# Fitting a minibinder to ribosomal protein bL12

A largely hydrophobic surface runs along the N-terminal helices of large ribosomal subunit protein bL12. A 64-residue minibinder covers it with two helices and also reaches the target's C-terminal domain.

Target sequence: MAASKDEILESIANMSVMEVVELIEAMEEKFGVTAAAAVAAAPAAGGGGGDEGGAAEEQTEFDVILSSHGDNKVGVIKAVRGVTGLGLKEAKEVVEGCPAPIKEGASKEEADDIKAKLEEAGASVELK

Starting binder: QFHFAHGRPTRRERRMLRRMARANERMIASAFVEMFEAGEPSPAMVRRAIRLLEFHAEILLALQ

Predicted complex (target, then binder):
């Protein structure tokens, strides 16, 4: 069984869209979990799904993804400059290109800090 | 839910999408390692892995 993280990472990095979709389908079948069926069966349609949150345990590295700048693009650009140290032009490009990575491989503390600062400016942020 | 000025990403947007793809690949790999180490992954662990894969597929579609 090739279960090392590096081997799994290489396999995922080489997947096409079709292969990713096929893997999703295989996982749903193997584990008896269907995103559409599970949502329809358990929570009300309007309340389903989202982040479960509770199972995210020993992750030590987080990627901070700027999902949206919201209604305060200028404030978010300023926050991105403060967090990343990017110049104005580069920070503007990142914010206008959302969803965009802000930081890769951050600690939980660093990722939480960055997320808080960006959300304070009005952005939507995800840690992955 | 990616928004592009011409319905297709610019060169800069493609570069950012590739960076997101690399980050997402690491998160997917970590999720699978956690599932393998658990032996009997919980439905929540499996759904998280599936959500990460779904996002990855969206990134790859945007890059095509």
């Amino acid at each position: 069984m090739a279960a090392s993280k590096d081997e799994i990472l290489e396999s995922i990095a080489n997947m096409s869209v079709m292969e990713v979709v096929e893997l999703i389908e295989a996982m749903e079948e193997k584990f008896g979990v269907t995103a559409a069926a599970a949502v329809a069966a358990a929570p009300a349609a309007g309340g389903g799904g989202g982040d479960e949150g509770g199972a995210a345990e020993e992750q030590t590295e987080f990627d901070v993804i700027l999902s949206s700048h919201g209604d305060n693009k200028v404030g978010v650009i300023k926050a991105v400059r403060g967090v990343t140290g990017l110049g104005l032009k580069e920070a503007k490009e990142v914010v206008e290109g959302c969803p965009a990575p802000i930081k890769e491989g951050a600690s939980k503390e660093e990722a939480d800090d960055i997320k808080a600062k960006l959300e304070e400016a009005g952005a939507s942020v995800e840690l992955k | 839910q990616f928004h592009f000025a011409h319905g297709r990403p610019t060169r800069r947007e493609r570069r950012m999408l590739r960076r997101m793809a690399r980050a997402n690949e690491r998160m997917i790999a970590s999720a699978f390692v956690e599932m393998f180490e658990a032996g009997e992954p919980s439905p929540a662990m499996v759904r998280r892995a599936i959500r990460l894969l779904e996002f990855h597929a969206e990134i790859l579609l945007a890059l095509q």

All structures and outcomes here are a model's predictions, plausible but untested by experiment. Each step makes swaps in the baseline, the best design so far. Target residues are labelled as such; all others belong to the binder.

## The two helices

Q: Neither F55 nor E58, on the second helix, has a steady target contact. What does F55R + E58D do?

A: Computed binding stays about level, and the baseline stands. The pose shifts and R55 forms a salt bridge with target D63, while D58 remains free. A new charge pair need not bring a net gain.

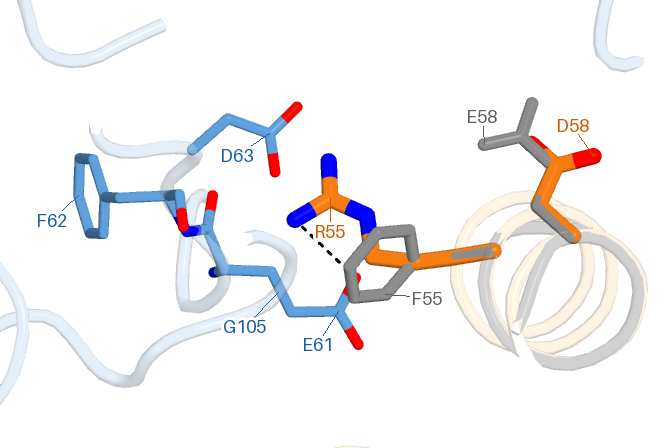
F55R + E58D near target E61, D63 and G105, with the old binder overlaid on the new pose, old side chains gray, new ones orange and target residues blue. Here and below, any dashes link polar atoms that lie close in one sampled model; some don't hold up in repeat predictions, and the text doesn't count them.

Q: On the first helix, F32 lies against target I8, L23 and M27; on the second, L53 meets target V20, L23 and I24. How does F32Y + L53K fare?

A: Computed binding goes down sharply, and the pair is dropped. No reliable pose emerges. Burying a hydroxyl and a charge among hydrophobic residues is probably costly, though their effects cannot be separated.

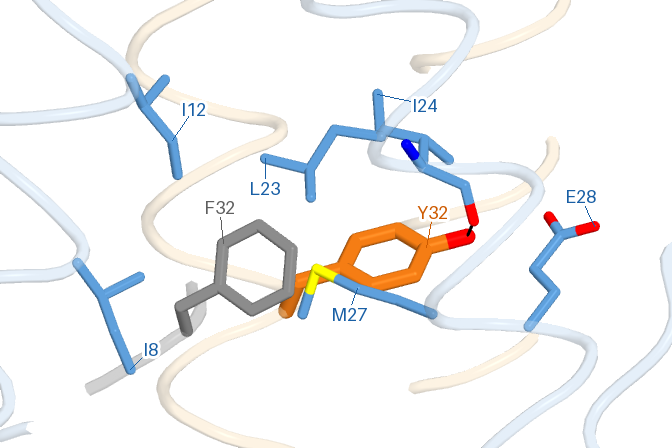
F32Y among target I8, L23 and M27.

Q: Terminal Q1 has no steady contact, V33 rests on target K5, and L60, late in the second helix, on target V17. What follows from Q1F + V33I + L60S?

A: Computed binding goes down, so the baseline stays. F1 finds no partner, I33 adds target I8, and S60 only grazes target V17. In the shifted pose, H56 gains a hydrogen bond to the backbone of target I12, while S30 loses its bond to target K5. Thinner packing at position 60 may contribute.

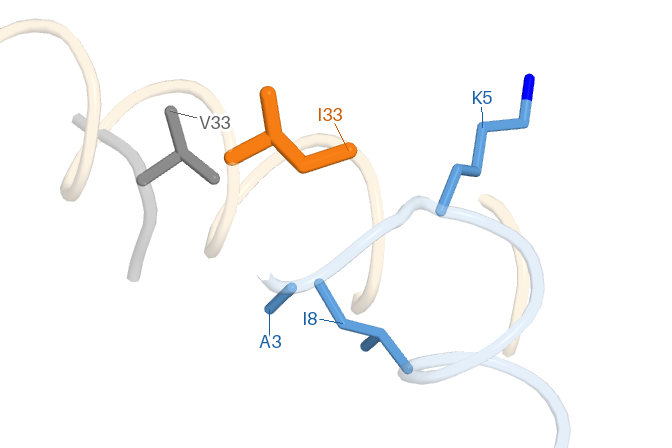
V33I beside target A3, K5 and I8.

Q: L53 sits against target V20, L23 and I24, and nearby H56 brushes target I12 and V20. What happens with L53W + H56F?

A: Computed binding goes far down, and neither swap is kept. The binder cannot be placed with confidence, perhaps because two larger rings crowd the interface.

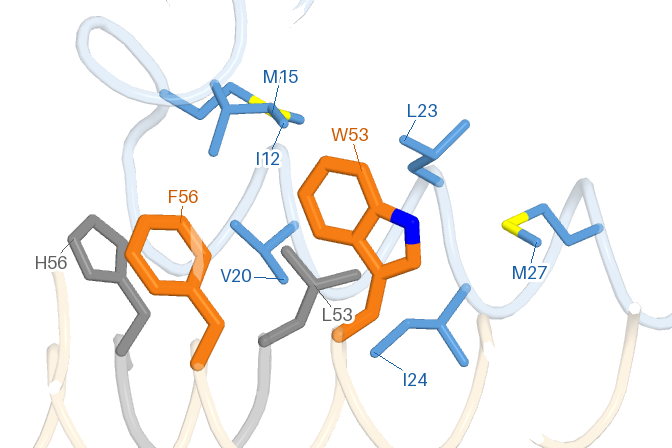
L53W + H56F near target I12, V20, L23 and I24.

## The C-terminal domain and the interface rim

Q: Binder M27, on the first helix, has no steady partner. What does M27R change?

A: Computed binding goes up, and M27R enters the baseline. R27 leans on target Q59 and hydrogen-bonds to the backbone of target E61. The pose shifts: F2 meets target I65 and A100, and H3 makes a backbone-to-backbone hydrogen bond with target P99. Arginine's reach and hydrogen-bond donors plausibly support this broader fit.

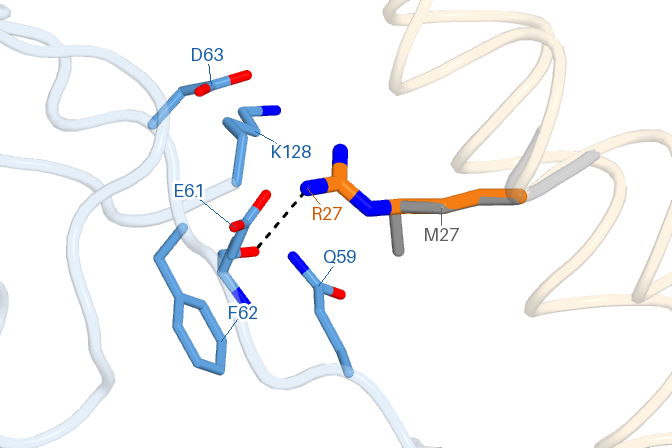
M27R near target Q59, E61 and D63, with the old binder overlaid on the new pose.

Q: R26 on the first helix touches target L9, R48 on the second hydrogen-bonds to the backbone of target G53, and L60 covers target V17. What about R26N + R48L + L60F?

A: The set is discarded, as computed binding goes down steeply. N26 only skims target K5 and L9, L48 loses contact, and F60 still covers target V17. The pose shifts, undoing the F2 and H3 contacts just gained. These combined losses probably explain the fall.

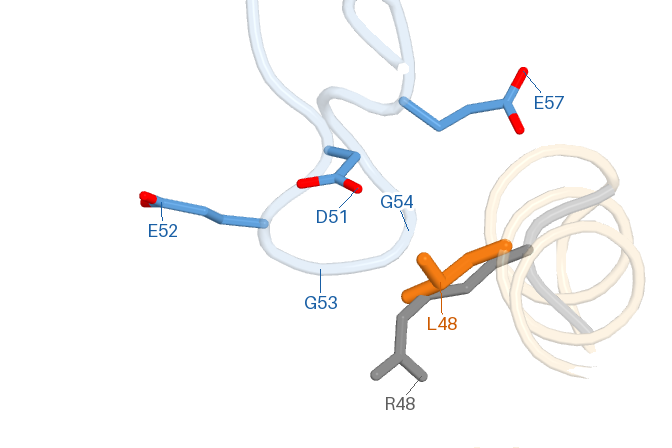
R48L near target E52, G53 and G54.

Q: S30, on the first helix, hydrogen-bonds to target K5. How does S30A compare?

A: There is little change in computed binding, and the baseline keeps serine. A30 barely reaches target K5, and I50 loses contact with target E28. The hydrogen bond appears dispensable.

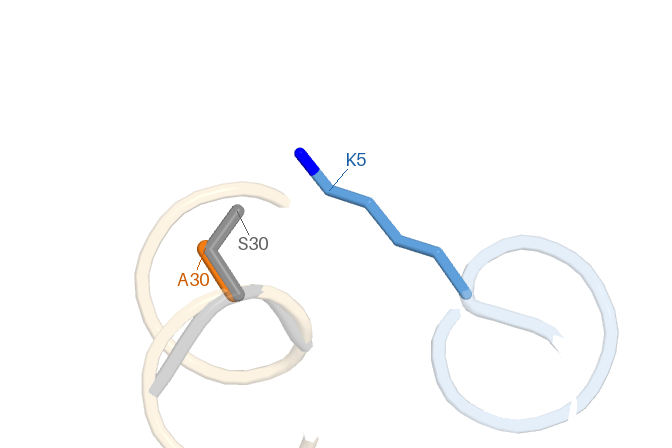
S30A beside target K5.

Q: F4, in the N-terminal loop, shares a backbone hydrogen bond with target G97 and touches target A100 and P101. R27 engages target Q59 and E61, and L60 target V17. What does F4M + R27K + L60M do?

A: Computed binding goes down, leaving the baseline unchanged. M4 merely brushes target G97, K27 bonds to the backbone of target K128, and M60 touches target S16 and V17. F2 loses target A100, and F55 loses target I65. A looser fit on the C-terminal domain is a possible cause.

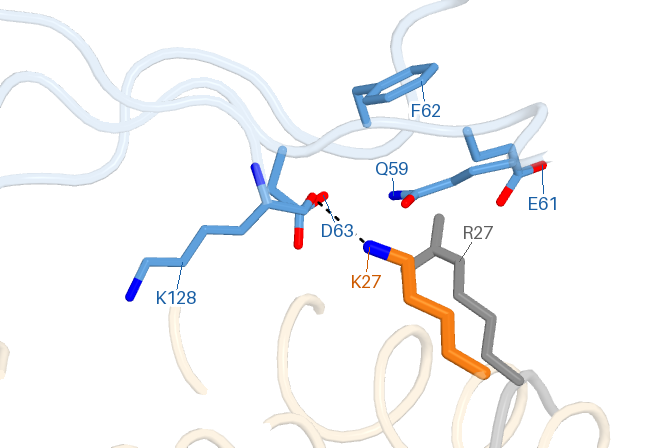
R27K near target Q59, E61 and K128.

Q: F36, late in the first helix, touches target I8. E54 rests on target I24 near the like charge of target E28, and F55 now meets target I65 and K128. How does F36Q + E54D + F55Y fare?

A: Computed binding goes up, and all three join the baseline. Q36 touches target A2 and hydrogen-bonds to the backbone of target A3. D54 grazes target I24 and A35, while Y55 keeps target K128 and hydrogen-bonds to target D63. The new bonds or reduced repulsion could be responsible.

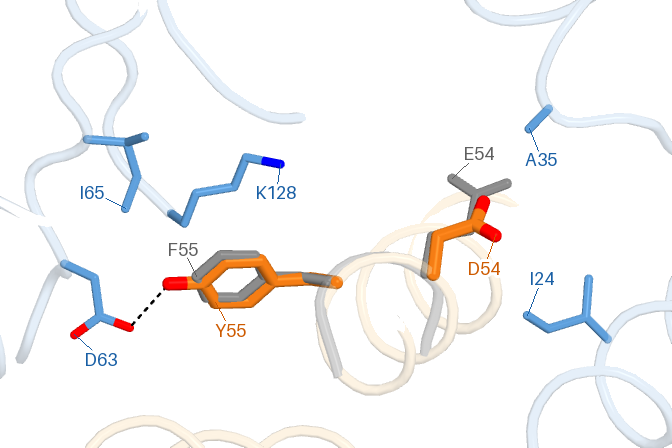
E54D + F55Y near target I24, A35, D63 and K128.

## The hydrophobic face

Q: L53 contacts target V20, L23 and I24, and L60 contacts target V17. What comes of L53F + L60D?

A: Computed binding goes down heavily, and both leucines stay. F53 keeps those partners and adds target M27, but F32 loses target L23, M35 loses target M27, and I50 loses target E28. D60 hardly reaches target M15 and V17. The ring may displace its neighbours, and aspartate probably suits this nonpolar patch poorly.

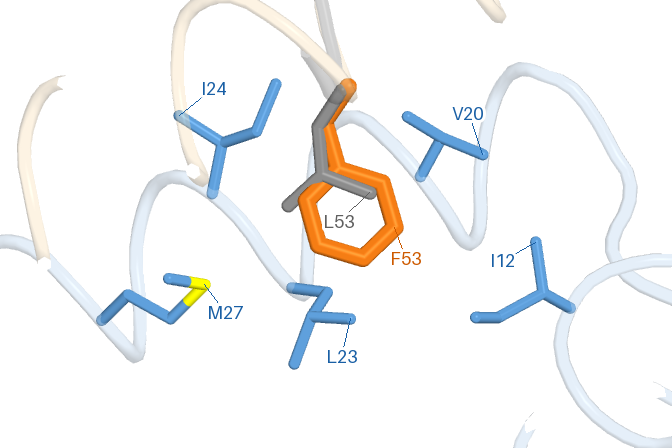
L53F among target V20, L23, I24 and M27.

Q: E25, on the first helix, lies against target I12 and A13, and L53 against target V20, L23 and I24. What is the effect of E25Y + L53I?

A: Down goes computed binding, by a wide margin, so the pair is dropped. Y25 adds target L9, while I53 trades target V20 for target M27. Isoleucine's different branching may fit poorly, but the tyrosine could also be responsible.

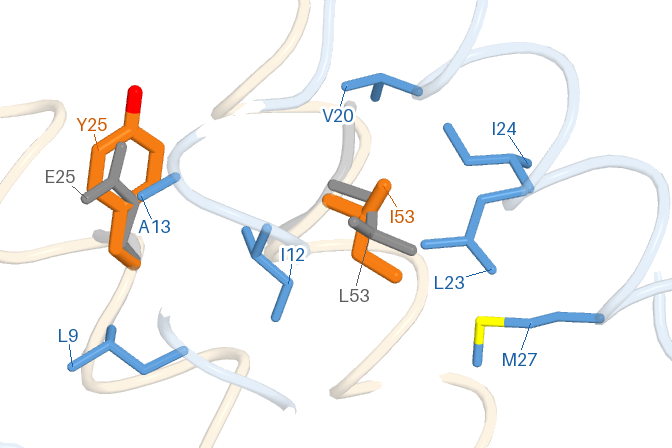
E25Y + L53I near target L9, I12, V20 and M27.

Q: On the second helix, I50 touches target M27 and E28, and Y55 engages target D63 and K128. What does I50Y + Y55S do?

A: It sends computed binding far down and is not kept. Y50 meets target I24 and A35 instead, and S55 has no steady contact. R27 gains a salt bridge with target D63 but loses target Q59, and R48 gains target E57. F2 loses target A100, and A5 loses target E93. The new contacts apparently cannot replace the original packing.

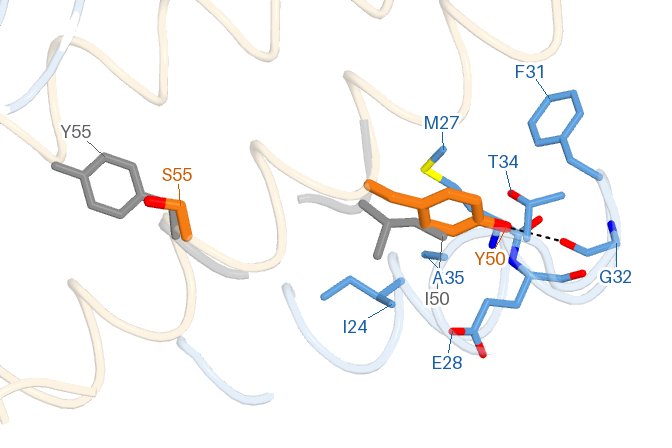
I50Y + Y55S, with target I24, M27, E28 and A35.

## The binder's loop and outer positions

Q: In the loop, F2 nestles against target I65, A100 and P101. What happens with F2N?

A: Computed binding goes down, and phenylalanine stays. N2 only brushes target E126 and K128. The backbone bond to target P99 passes from H3 to A5, which loses target E93, while F4 gains target I65 and M16 gains target K103. This single swap suggests that the ring helps seat the loop.

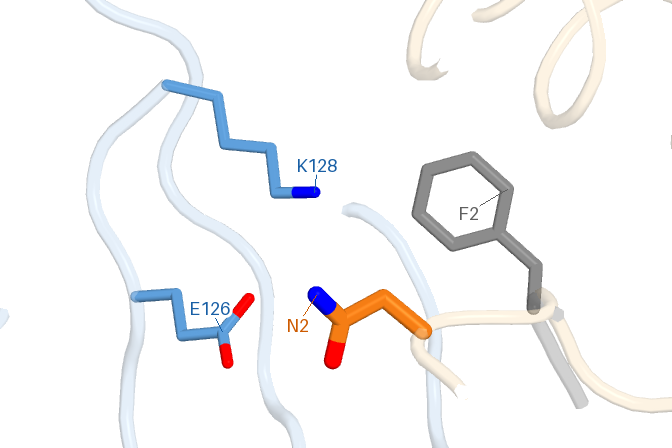
F2N near target E126 and K128, with the old binder overlaid on the new pose.

Q: F4 now just grazes target G97 and P101, and R51, on the second helix, touches target D51. How does F4K + R51K compare?

A: The baseline holds, because computed binding goes down. Neither lysine finds a steady partner; A5 loses target E93, though M16 gains target K103. Positive charge alone seems insufficient to hold the contact at 51, but either swap could cause the decline.

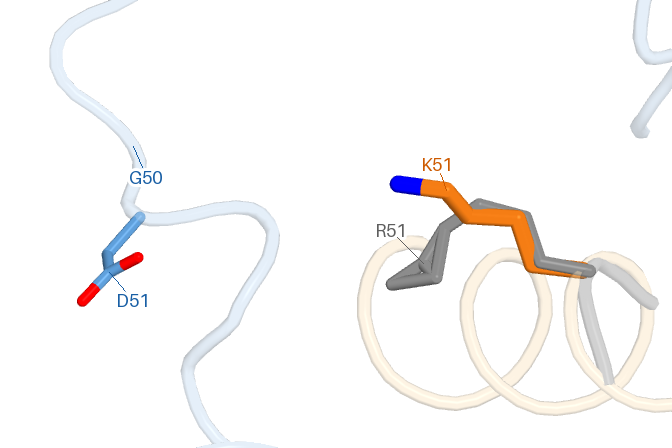
R51K near target G50 and D51.

Q: P43, at the start of the second helix, has no steady contact, and H56 lightly touches target I12 and V20. What follows from P43E + H56Q?

A: Computed binding goes up, and both are carried forward. E43 rests on target V33, Q56 skims target V20, and I50 loses target E28. The added packing may help, though the contacts do not clearly explain the gain.

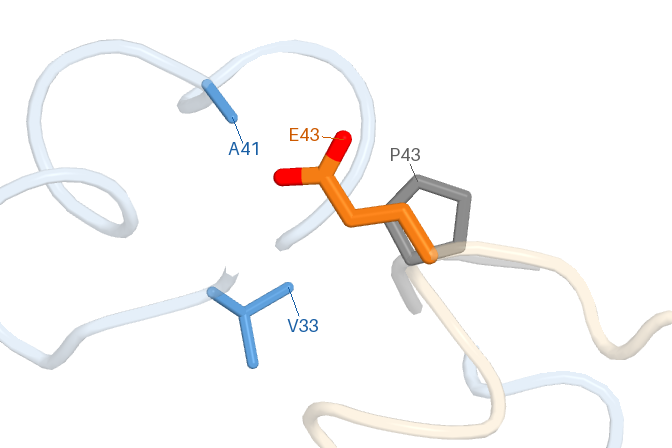
P43E near target V33 and A41.

Q: A23, within the first helix, has no steady target contact. What does A23G do?

A: Computed binding is essentially unchanged, so alanine stays. G23 also lacks a partner. Q56 settles onto target V20 and A44 loses target G53, changes that may offset each other.

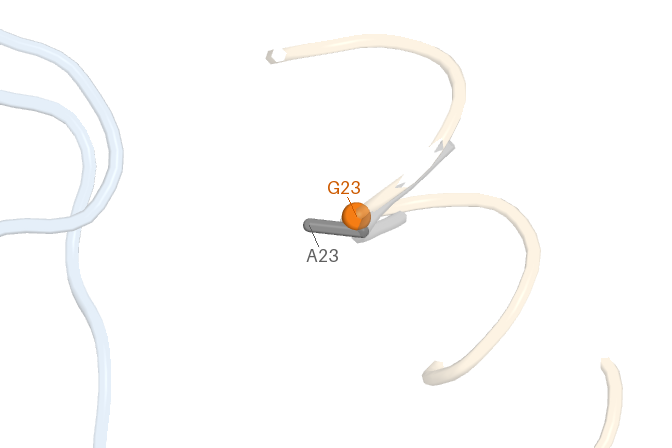
A23G, with no target residue near enough to draw.

## The whole interface

The best design carries M27R + F36Q + P43E + E54D + F55Y + H56Q, and its computed binding is far above that of the start.

Final binder: QFHFAHGRPTRRERRMLRRMARANERRIASAFVEMQEAGEPSEAMVRRAIRLLDYQAEILLALQ

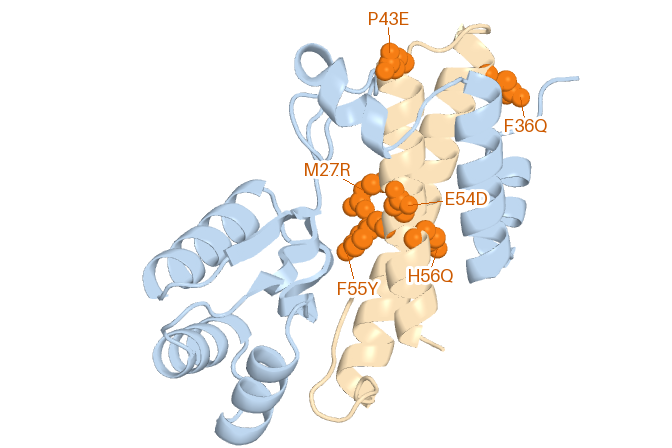
The final complex, with the target pale blue, the binder pale orange and side chains that differ from the start as orange spheres.

The predictions favor a hydrophobic core of F32, I50 and L53 against the target's N-terminal helices, with L60 on target V17. Leucine is the safest choice at 53 and 60: every design replacing either loses computed binding, though always alongside other swaps.

Toward the C-terminal domain, single swaps support arginine at 27, reaching the backbone of target E61, and a hydrophobic ring at 2, against target I65, A100 and P101. At the rim, Q36, D54 and Y55 are favored as a group, as are E43 and Q56, while positions 23 and 30 tolerate the smaller residues tried. The predictions argue against adding charge or bulk to the core, and against combinations that strip the contacts of the binder's arginines or unseat its N-terminal loop.